# Mutations in a helical minibinder against PqiC

The target is the membrane integrity-associated transporter subunit PqiC from a Chthoniobacterales bacterium, or possibly one domain of it. The site comprises exposed strand residues, adjoining loops and the face of a nearby helix.

Target sequence: MWNKLLPLLLASLLAACGGAGDNYYRLSATAPASRGASASGLSVAIGPVTLPSYIDRAEIVFASGPNEFQIPSNALWIGSLQENIARTVASDLGHVLGSSNVRAGSEPGFKPRYRVALDFRQFHGISGQEAILELSWRIKDGASGASLSRHSASFREPIIGDGYEPLVAAESRLLGQAAAAIAASLR

Starting binder, 65 residues: SKEEKLEILDEIRRLHVKNMAELAKAAKKLPPEERKKVEKILKEINREFQPVMYSLMFEVAELED

Backbone model:
Amino acid sequence: MWNKLLPLLLASLLAACGGAGDNYYRLSATAPASRGASASGLSVAIGPVTLPSYIDRAEIVFASGPNEFQIPSNALWIGSLQENIARTVASDLGHVLGSSNVRAGSEPGFKPRYRVALDFRQFHGISGQEAILELSWRIKDGASGASLSRHSASFREPIIGDGYEPLVAAESRLLGQAAAAIAASLR
Amino acid sequence: SKEEKLEILDEIRRLHVKNMAELAKAAKKLPPEERKKVEKILKEINREFQPVMYSLMFEVAELED
Repeated sequence: MWNKLLPLLLASLLAACGGAGDNYYRLSATAPASRGASASGLSVAIGPVTLPSYIDRAEIVFASGPNEFQIPSNALWIGSLQENIARTVASDLGHVLGSSNVRAGSEPGFKPRYRVALDFRQFHGISGQEAILELSWRIKDGASGASLSRHSASFREPIIGDGYEPLVAAESRLLGQAAAAIAASLR
Repeated sequence: SKEEKLEILDEIRRLHVKNMAELAKAAKKLPPEERKKVEKILKEINREFQPVMYSLMFEVAELED
């Protein structure tokens, strides 16, 4: 009887290790389709994306006070945050411009008219309040790489609801606002 | 002036974001079904407001003094 309890206890511990709790999130494109304007011939590559170190991790970091951040062990980005951002901004910018030629990163054979490098200074949710984005972007000539212009902006989106999904939704809307501003700077 | 217009628009936008967050926080006191209905209304309001406000701010920023 006693000898059988030890294997059962060990099996229970192994099952508990594979339990639950981990949830994965991705950013989503939220920008509305272009109305009355078209830049369908415009080609853009989004990248590189530079993140401050405090958010450059797998966990979804959020602020719980003015000088306090939380790093939850069980709420994670699916893939890298940089890839999430580049893909989402490319999708939103394509939607805003009405262009099918906006892509994240470099691809063989893709020769964009512009490259847009993103430099994030802040990008996080504030628990129970809002998400904030502070960034700058550089517009570069696609062929030469020469810097053409530099812009900065900040955005805020309310967090509407509880948990990580509404926080990630608010962060997704921040990227949609940034994409609209990037589109305006390309005109 | 352009700077004065931008400051006013930014204040209105900040008030909107704060109000949406505070209303969502208050909605937590409701039962789950009613809370979801209120949250849906808040999301619809925000979806209509934010793009228009940022578009107006960018438009004003491009005006010449």

All structures and binding effects here are computed rather than measured, and may be mistaken.

In the starting model, the binder's first helix rests V17 against target E130, R156, E157 and P158, and pairs K28 with target D162. The second helix gathers E39, L42 and K43 around target I160, while its N46 and Q50 hydrogen-bond to target E157. Further along, binder Y54 and F58 lie against target F155.

## Round 1: E39Y + K43D

With E39Y + K43D, the modelled interface improves, and the pair is carried forward in the current lead. Both original side chains touch target I160. Y39 keeps that contact and extends to target G161, while D43 leaves I160 for a salt bridge with target R173.

A ring against the loop and an acid facing arginine plausibly outweigh the loss of binder R35's salt bridge to target D162 and binder Q50's hydrogen bond to target E157. Neither mutation can be credited separately.

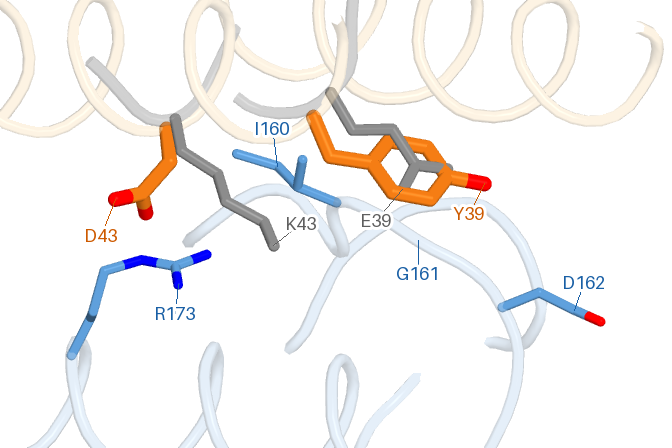
E39Y + K43D, with old side chains in gray, new ones in orange, and target I160, G161, D162 and R173 in blue. In every panel, a dashed line is a polar contact in that particular model; the text counts only contacts that most of the models share.

## Round 2: V17W + K28H

V17W + K28H, both in the first helix, is predicted to be very harmful. In the current lead, V17 touches target E130 and P158, and K28 forms a salt bridge with target D162. The variant cannot be placed reliably on the target. Tryptophan may be too bulky, and the shorter, mostly neutral histidine is a poor substitute for lysine in an ion pair, but either change could be responsible.

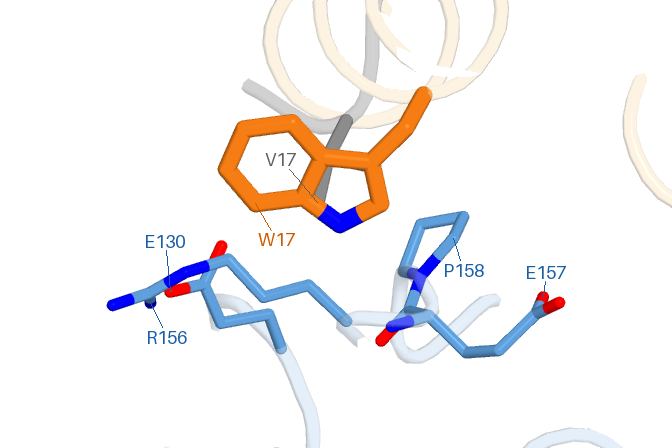
V17W beside target E130, R156, E157 and P158.

## Round 3: V17H

On introducing V17H alone, the modelled interface deteriorates sharply. Valine's contacts with target E130 and P158 give way to an uncertain binding arrangement, even with binder K28 intact. A larger, polar ring may fit poorly where a compact hydrophobic group meets the strand.

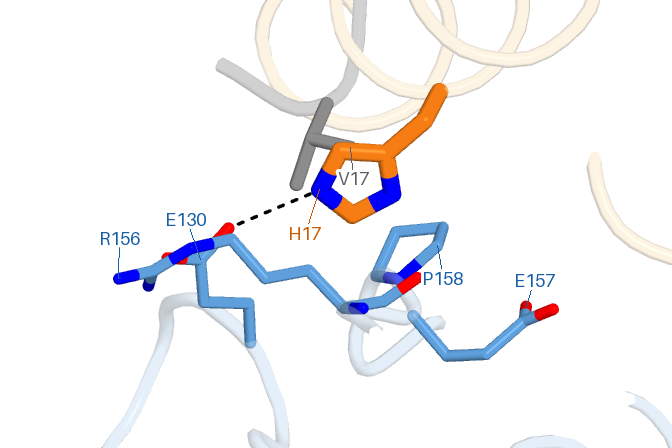
V17H with target E130 and the strand residues R156 to P158.

## Round 4: V17K

V17K is predicted to be strongly harmful. Lysine might seem to complement target E130 and E157, yet no dependable complex emerges. A long, charged chain is probably costly to bury against target P158, and target R156 could repel it.

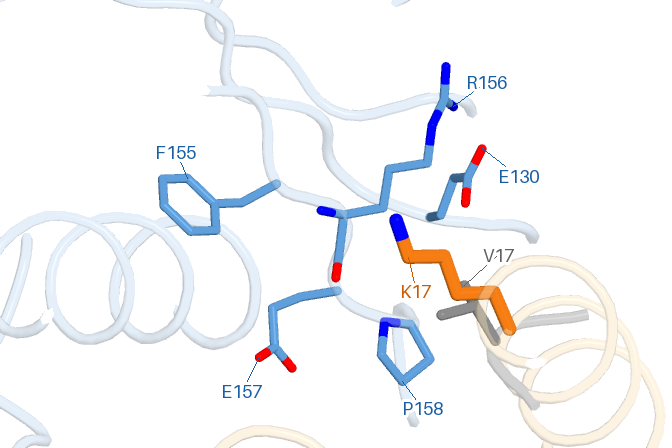
V17K laid onto the earlier design's pose, near target E130, F155, R156, E157 and P158.

## Round 5: L42Y

L42Y makes the modelled interface deteriorate severely. Leucine in the second helix offers a nonpolar partner to target I160, whereas the tyrosine variant has no well-defined placement. Its rigid ring and hydroxyl may disturb the fit, although there are no new contacts to confirm this.

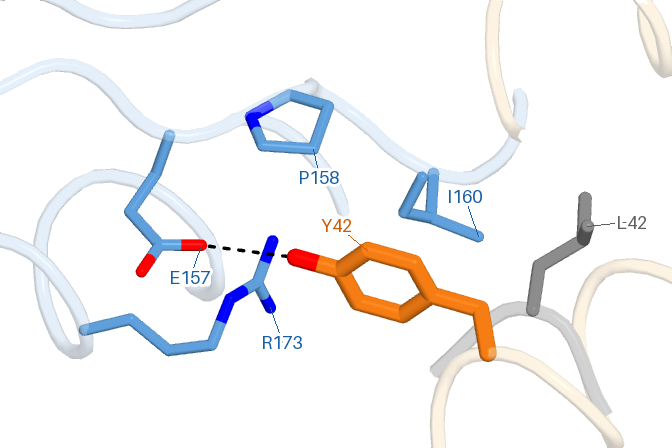
L42Y near target E157, P158, I160 and R173.

## Round 6: N46H

N46H is predicted to be helpful and joins the current lead. Asparagine in the second helix hydrogen-bonds to target E157 and touches P158. Histidine does both, and also reaches target I160 and R173, with a hydrogen bond to the latter. Its ring appears to suit this mixed patch by combining polar atoms with a flat packing surface.

The binder also shifts. Its R35 regains the salt bridge to target D162, V17 trades target E130 for E157, and R13 moves away from the like-charged target R156.

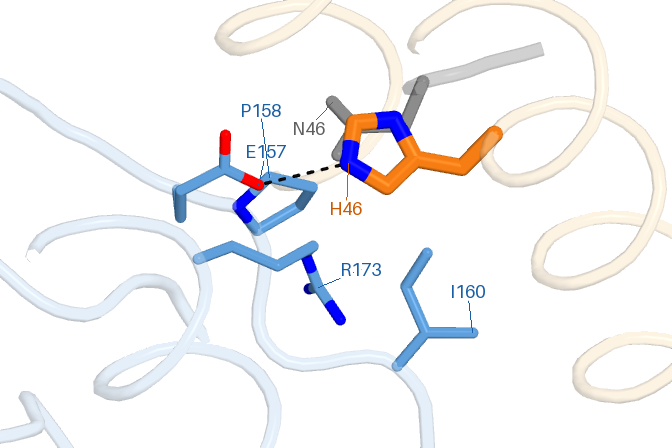
N46H among target E157, P158, I160 and R173.

## Round 7: H46N + F58Y

Under H46N + F58Y, the modelled interface deteriorates greatly. Asparagine retains target E157 and P158 but gives up I160 and R173. Near the end of the second helix, F58 by now lies against target S34 and V96, and its replacement finds no consistent partner. The binder shifts, returning its R13 to the vicinity of target R156. Undoing the histidine's contacts is a likely cause, though this round alone cannot separate the mutations.

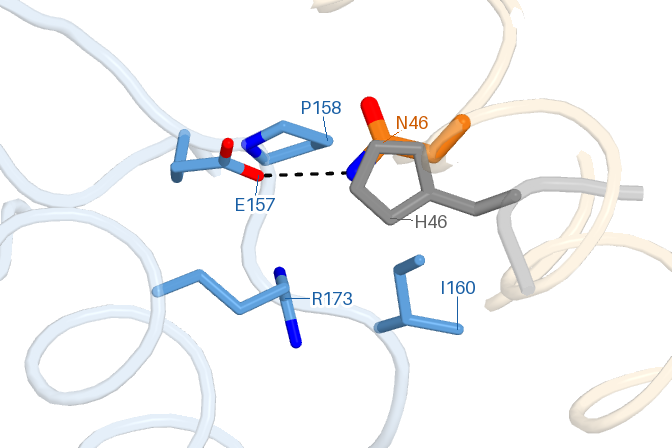
H46N with target E157, P158, I160 and R173.

## Round 8: F58Y

By itself, F58Y is predicted to be harmless but brings no clear gain, so the current lead keeps F58. Tyrosine preserves the contacts with target S34 and V96 and adds a hydrogen bond to the backbone of target P32, which may only repay the cost of taking its hydroxyl out of water. This points to H46N, alone or in combination, as the source of the previous round's decline.

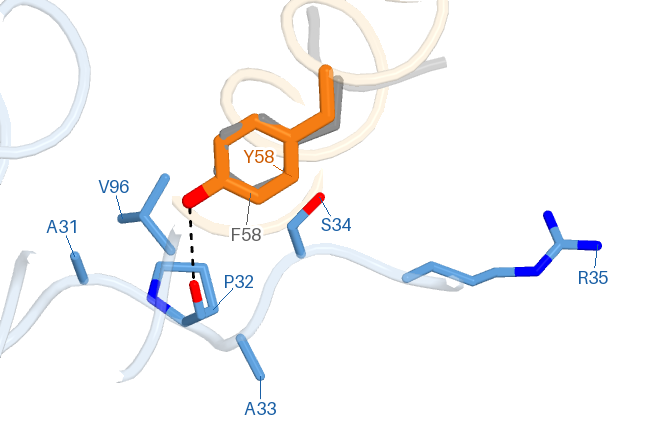
F58Y beside target A31 to R35 and V96.

## Round 9: A21L

The prediction for A21L is that it is very harmful. Alanine in the first helix touches target P158, and leucine additionally reaches target Q129 and E130. Elsewhere, binder V17 loses target E157 and binder F58 loses target V96, although binder Y54 gains packing against target Q177. The larger side chain may act as a wedge, adding local contact at the expense of overall fit.

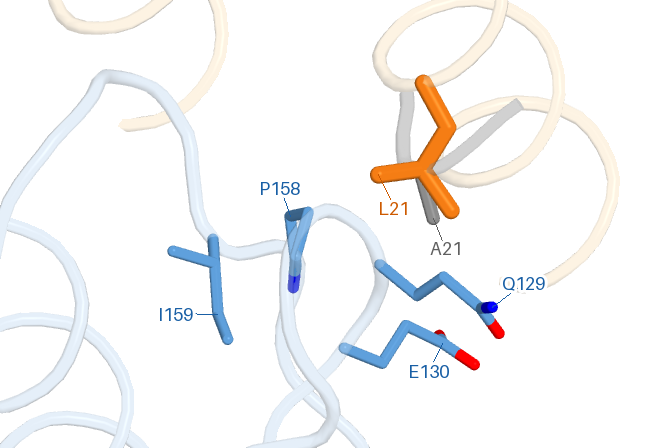
A21L near target Q129, E130, P158 and I159.

## Round 10: L42M + F58V

The modelled interface deteriorates markedly with L42M + F58V. Methionine maintains leucine's contact with target I160, but valine does not hold target S34 and V96 as phenylalanine does. Binder Y54 also loses its hydrogen bond to the backbone of target G176. Removal of the aromatic ring is the more visible explanation, but a cost from methionine cannot be excluded.

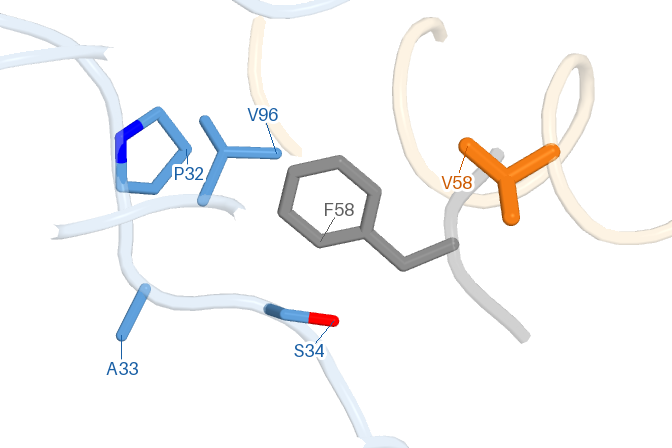
F58V with target P32, A33, S34 and V96.

## Round 11: V17F

V17F is predicted to be highly harmful. Valine now sits against target R156, E157 and P158, and the phenylalanine variant yields no trustworthy placement. Hydrophobicity alone therefore seems insufficient. All four replacements tried here are larger than valine and lack its beta branch, suggesting a restriction on size and shape.

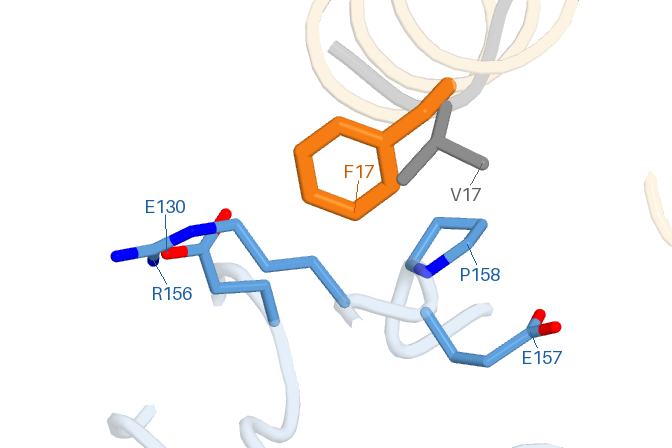
V17F beside target E130, R156, E157 and P158.

## Round 12: Y39H

Y39H leaves the modelled interface essentially unchanged, and Y39 stays in the current lead. Tyrosine covers target I160, G161 and D162 and hydrogen-bonds to D162. Histidine keeps only I160 and G161, which suggests that a ring against this part of the loop matters more than the hydrogen bond.

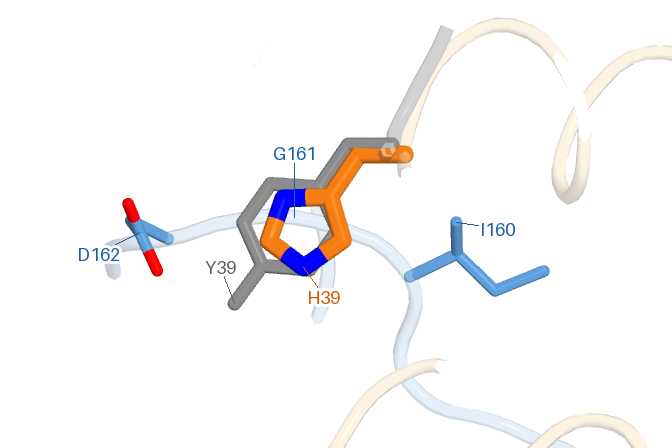
Y39H at the target loop residues I160, G161 and D162.

## Round 13: Y54A

With Y54A, the modelled interface deteriorates steeply. Tyrosine in the second helix rests on target P32 and hydrogen-bonds to the backbone of target G176 and Q177. Alanine makes no lasting contact, presumably because a methyl group can neither span the gap nor supply those bonds.

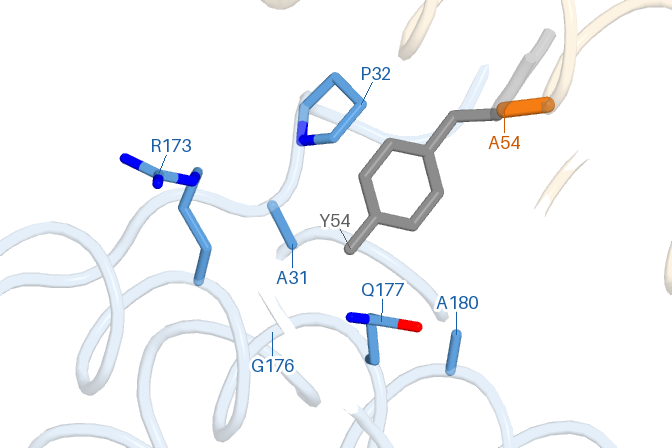
Y54A with target A31, P32, R173, G176, Q177 and A180.

## Round 14: E62Q

E62Q, near the binder's C terminus, is predicted to be very harmful. Glutamate only grazes target S34, R35 and G36, while glutamine contacts target R187, and binder P51 and Y54 gain packing nearby. The contacts do not explain the decline. Weaker attraction to the target's arginines is one possibility.

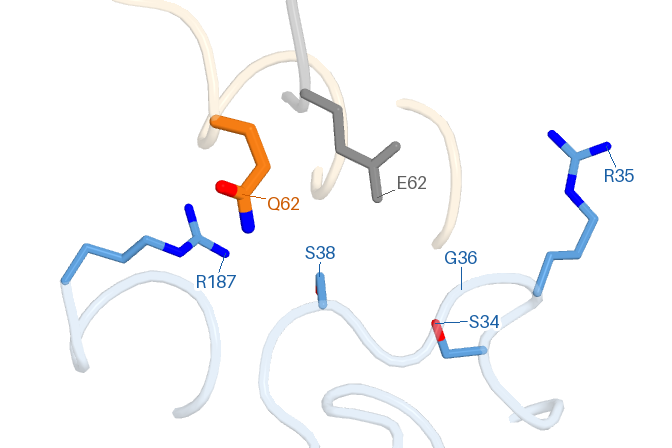
E62Q near target S34, R35, G36, S38 and R187.

## Round 15: A24I

The modelled interface improves with A24I, which is kept. Alanine in the first helix only brushes target I159, whereas isoleucine settles against target P158 and I160. Binder M20 also gains target I160, binder A21 reaches target E130, and binder K28 hydrogen-bonds to the backbone of target G128. Fuller coverage of the hydrophobic patch apparently outweighs the loss of binder H46's hydrogen bond to target R173.

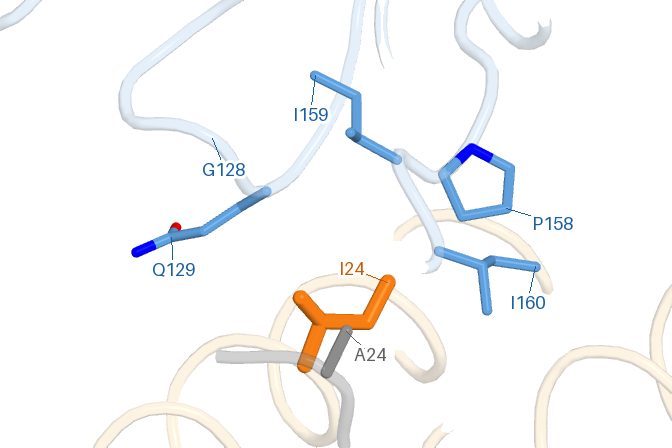
A24I with target G128, Q129, P158, I159 and I160.

## The final design

The best design carries A24I + E39Y + K43D + N46H. Its interface is modelled with confidence and predicted to be much better than the starting one.

Final sequence: SKEEKLEILDEIRRLHVKNMAELIKAAKKLPPEERKKVYKILDEIHREFQPVMYSLMFEVAELED

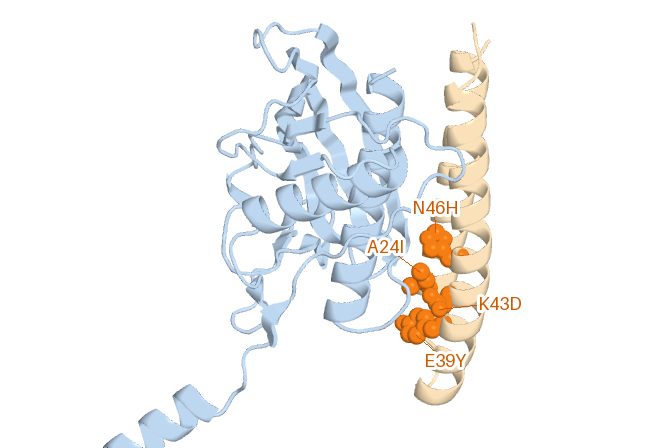
The final complex, with the target in pale blue, the binder in pale orange and the side chains that differ from the start as orange spheres.

## What this target wants from a binder

The predictions favor hydrophobic coverage of target P158 and I160 by binder M20 and I24, with H46 linking that patch to target E157 and R173. At the adjoining loop they favor a ring at binder position 39, either tyrosine or histidine, while binder K28 and R35 pair with target D162. An acid at binder position 43 is supported only together with the change at 39.

Toward the binder's C terminus, the models favor Y54 between target P32 and the helix backbone at G176 and Q177, an aromatic residue at 58 against target S34 and V96, and glutamate over glutamine at 62.

Added bulk is predicted to help only where there appears to be room, as at binder position 24. The predictions argue against enlarging binder V17 or A21, placing tyrosine at 42, or removing the ring at 54, and less certainly against shrinking F58.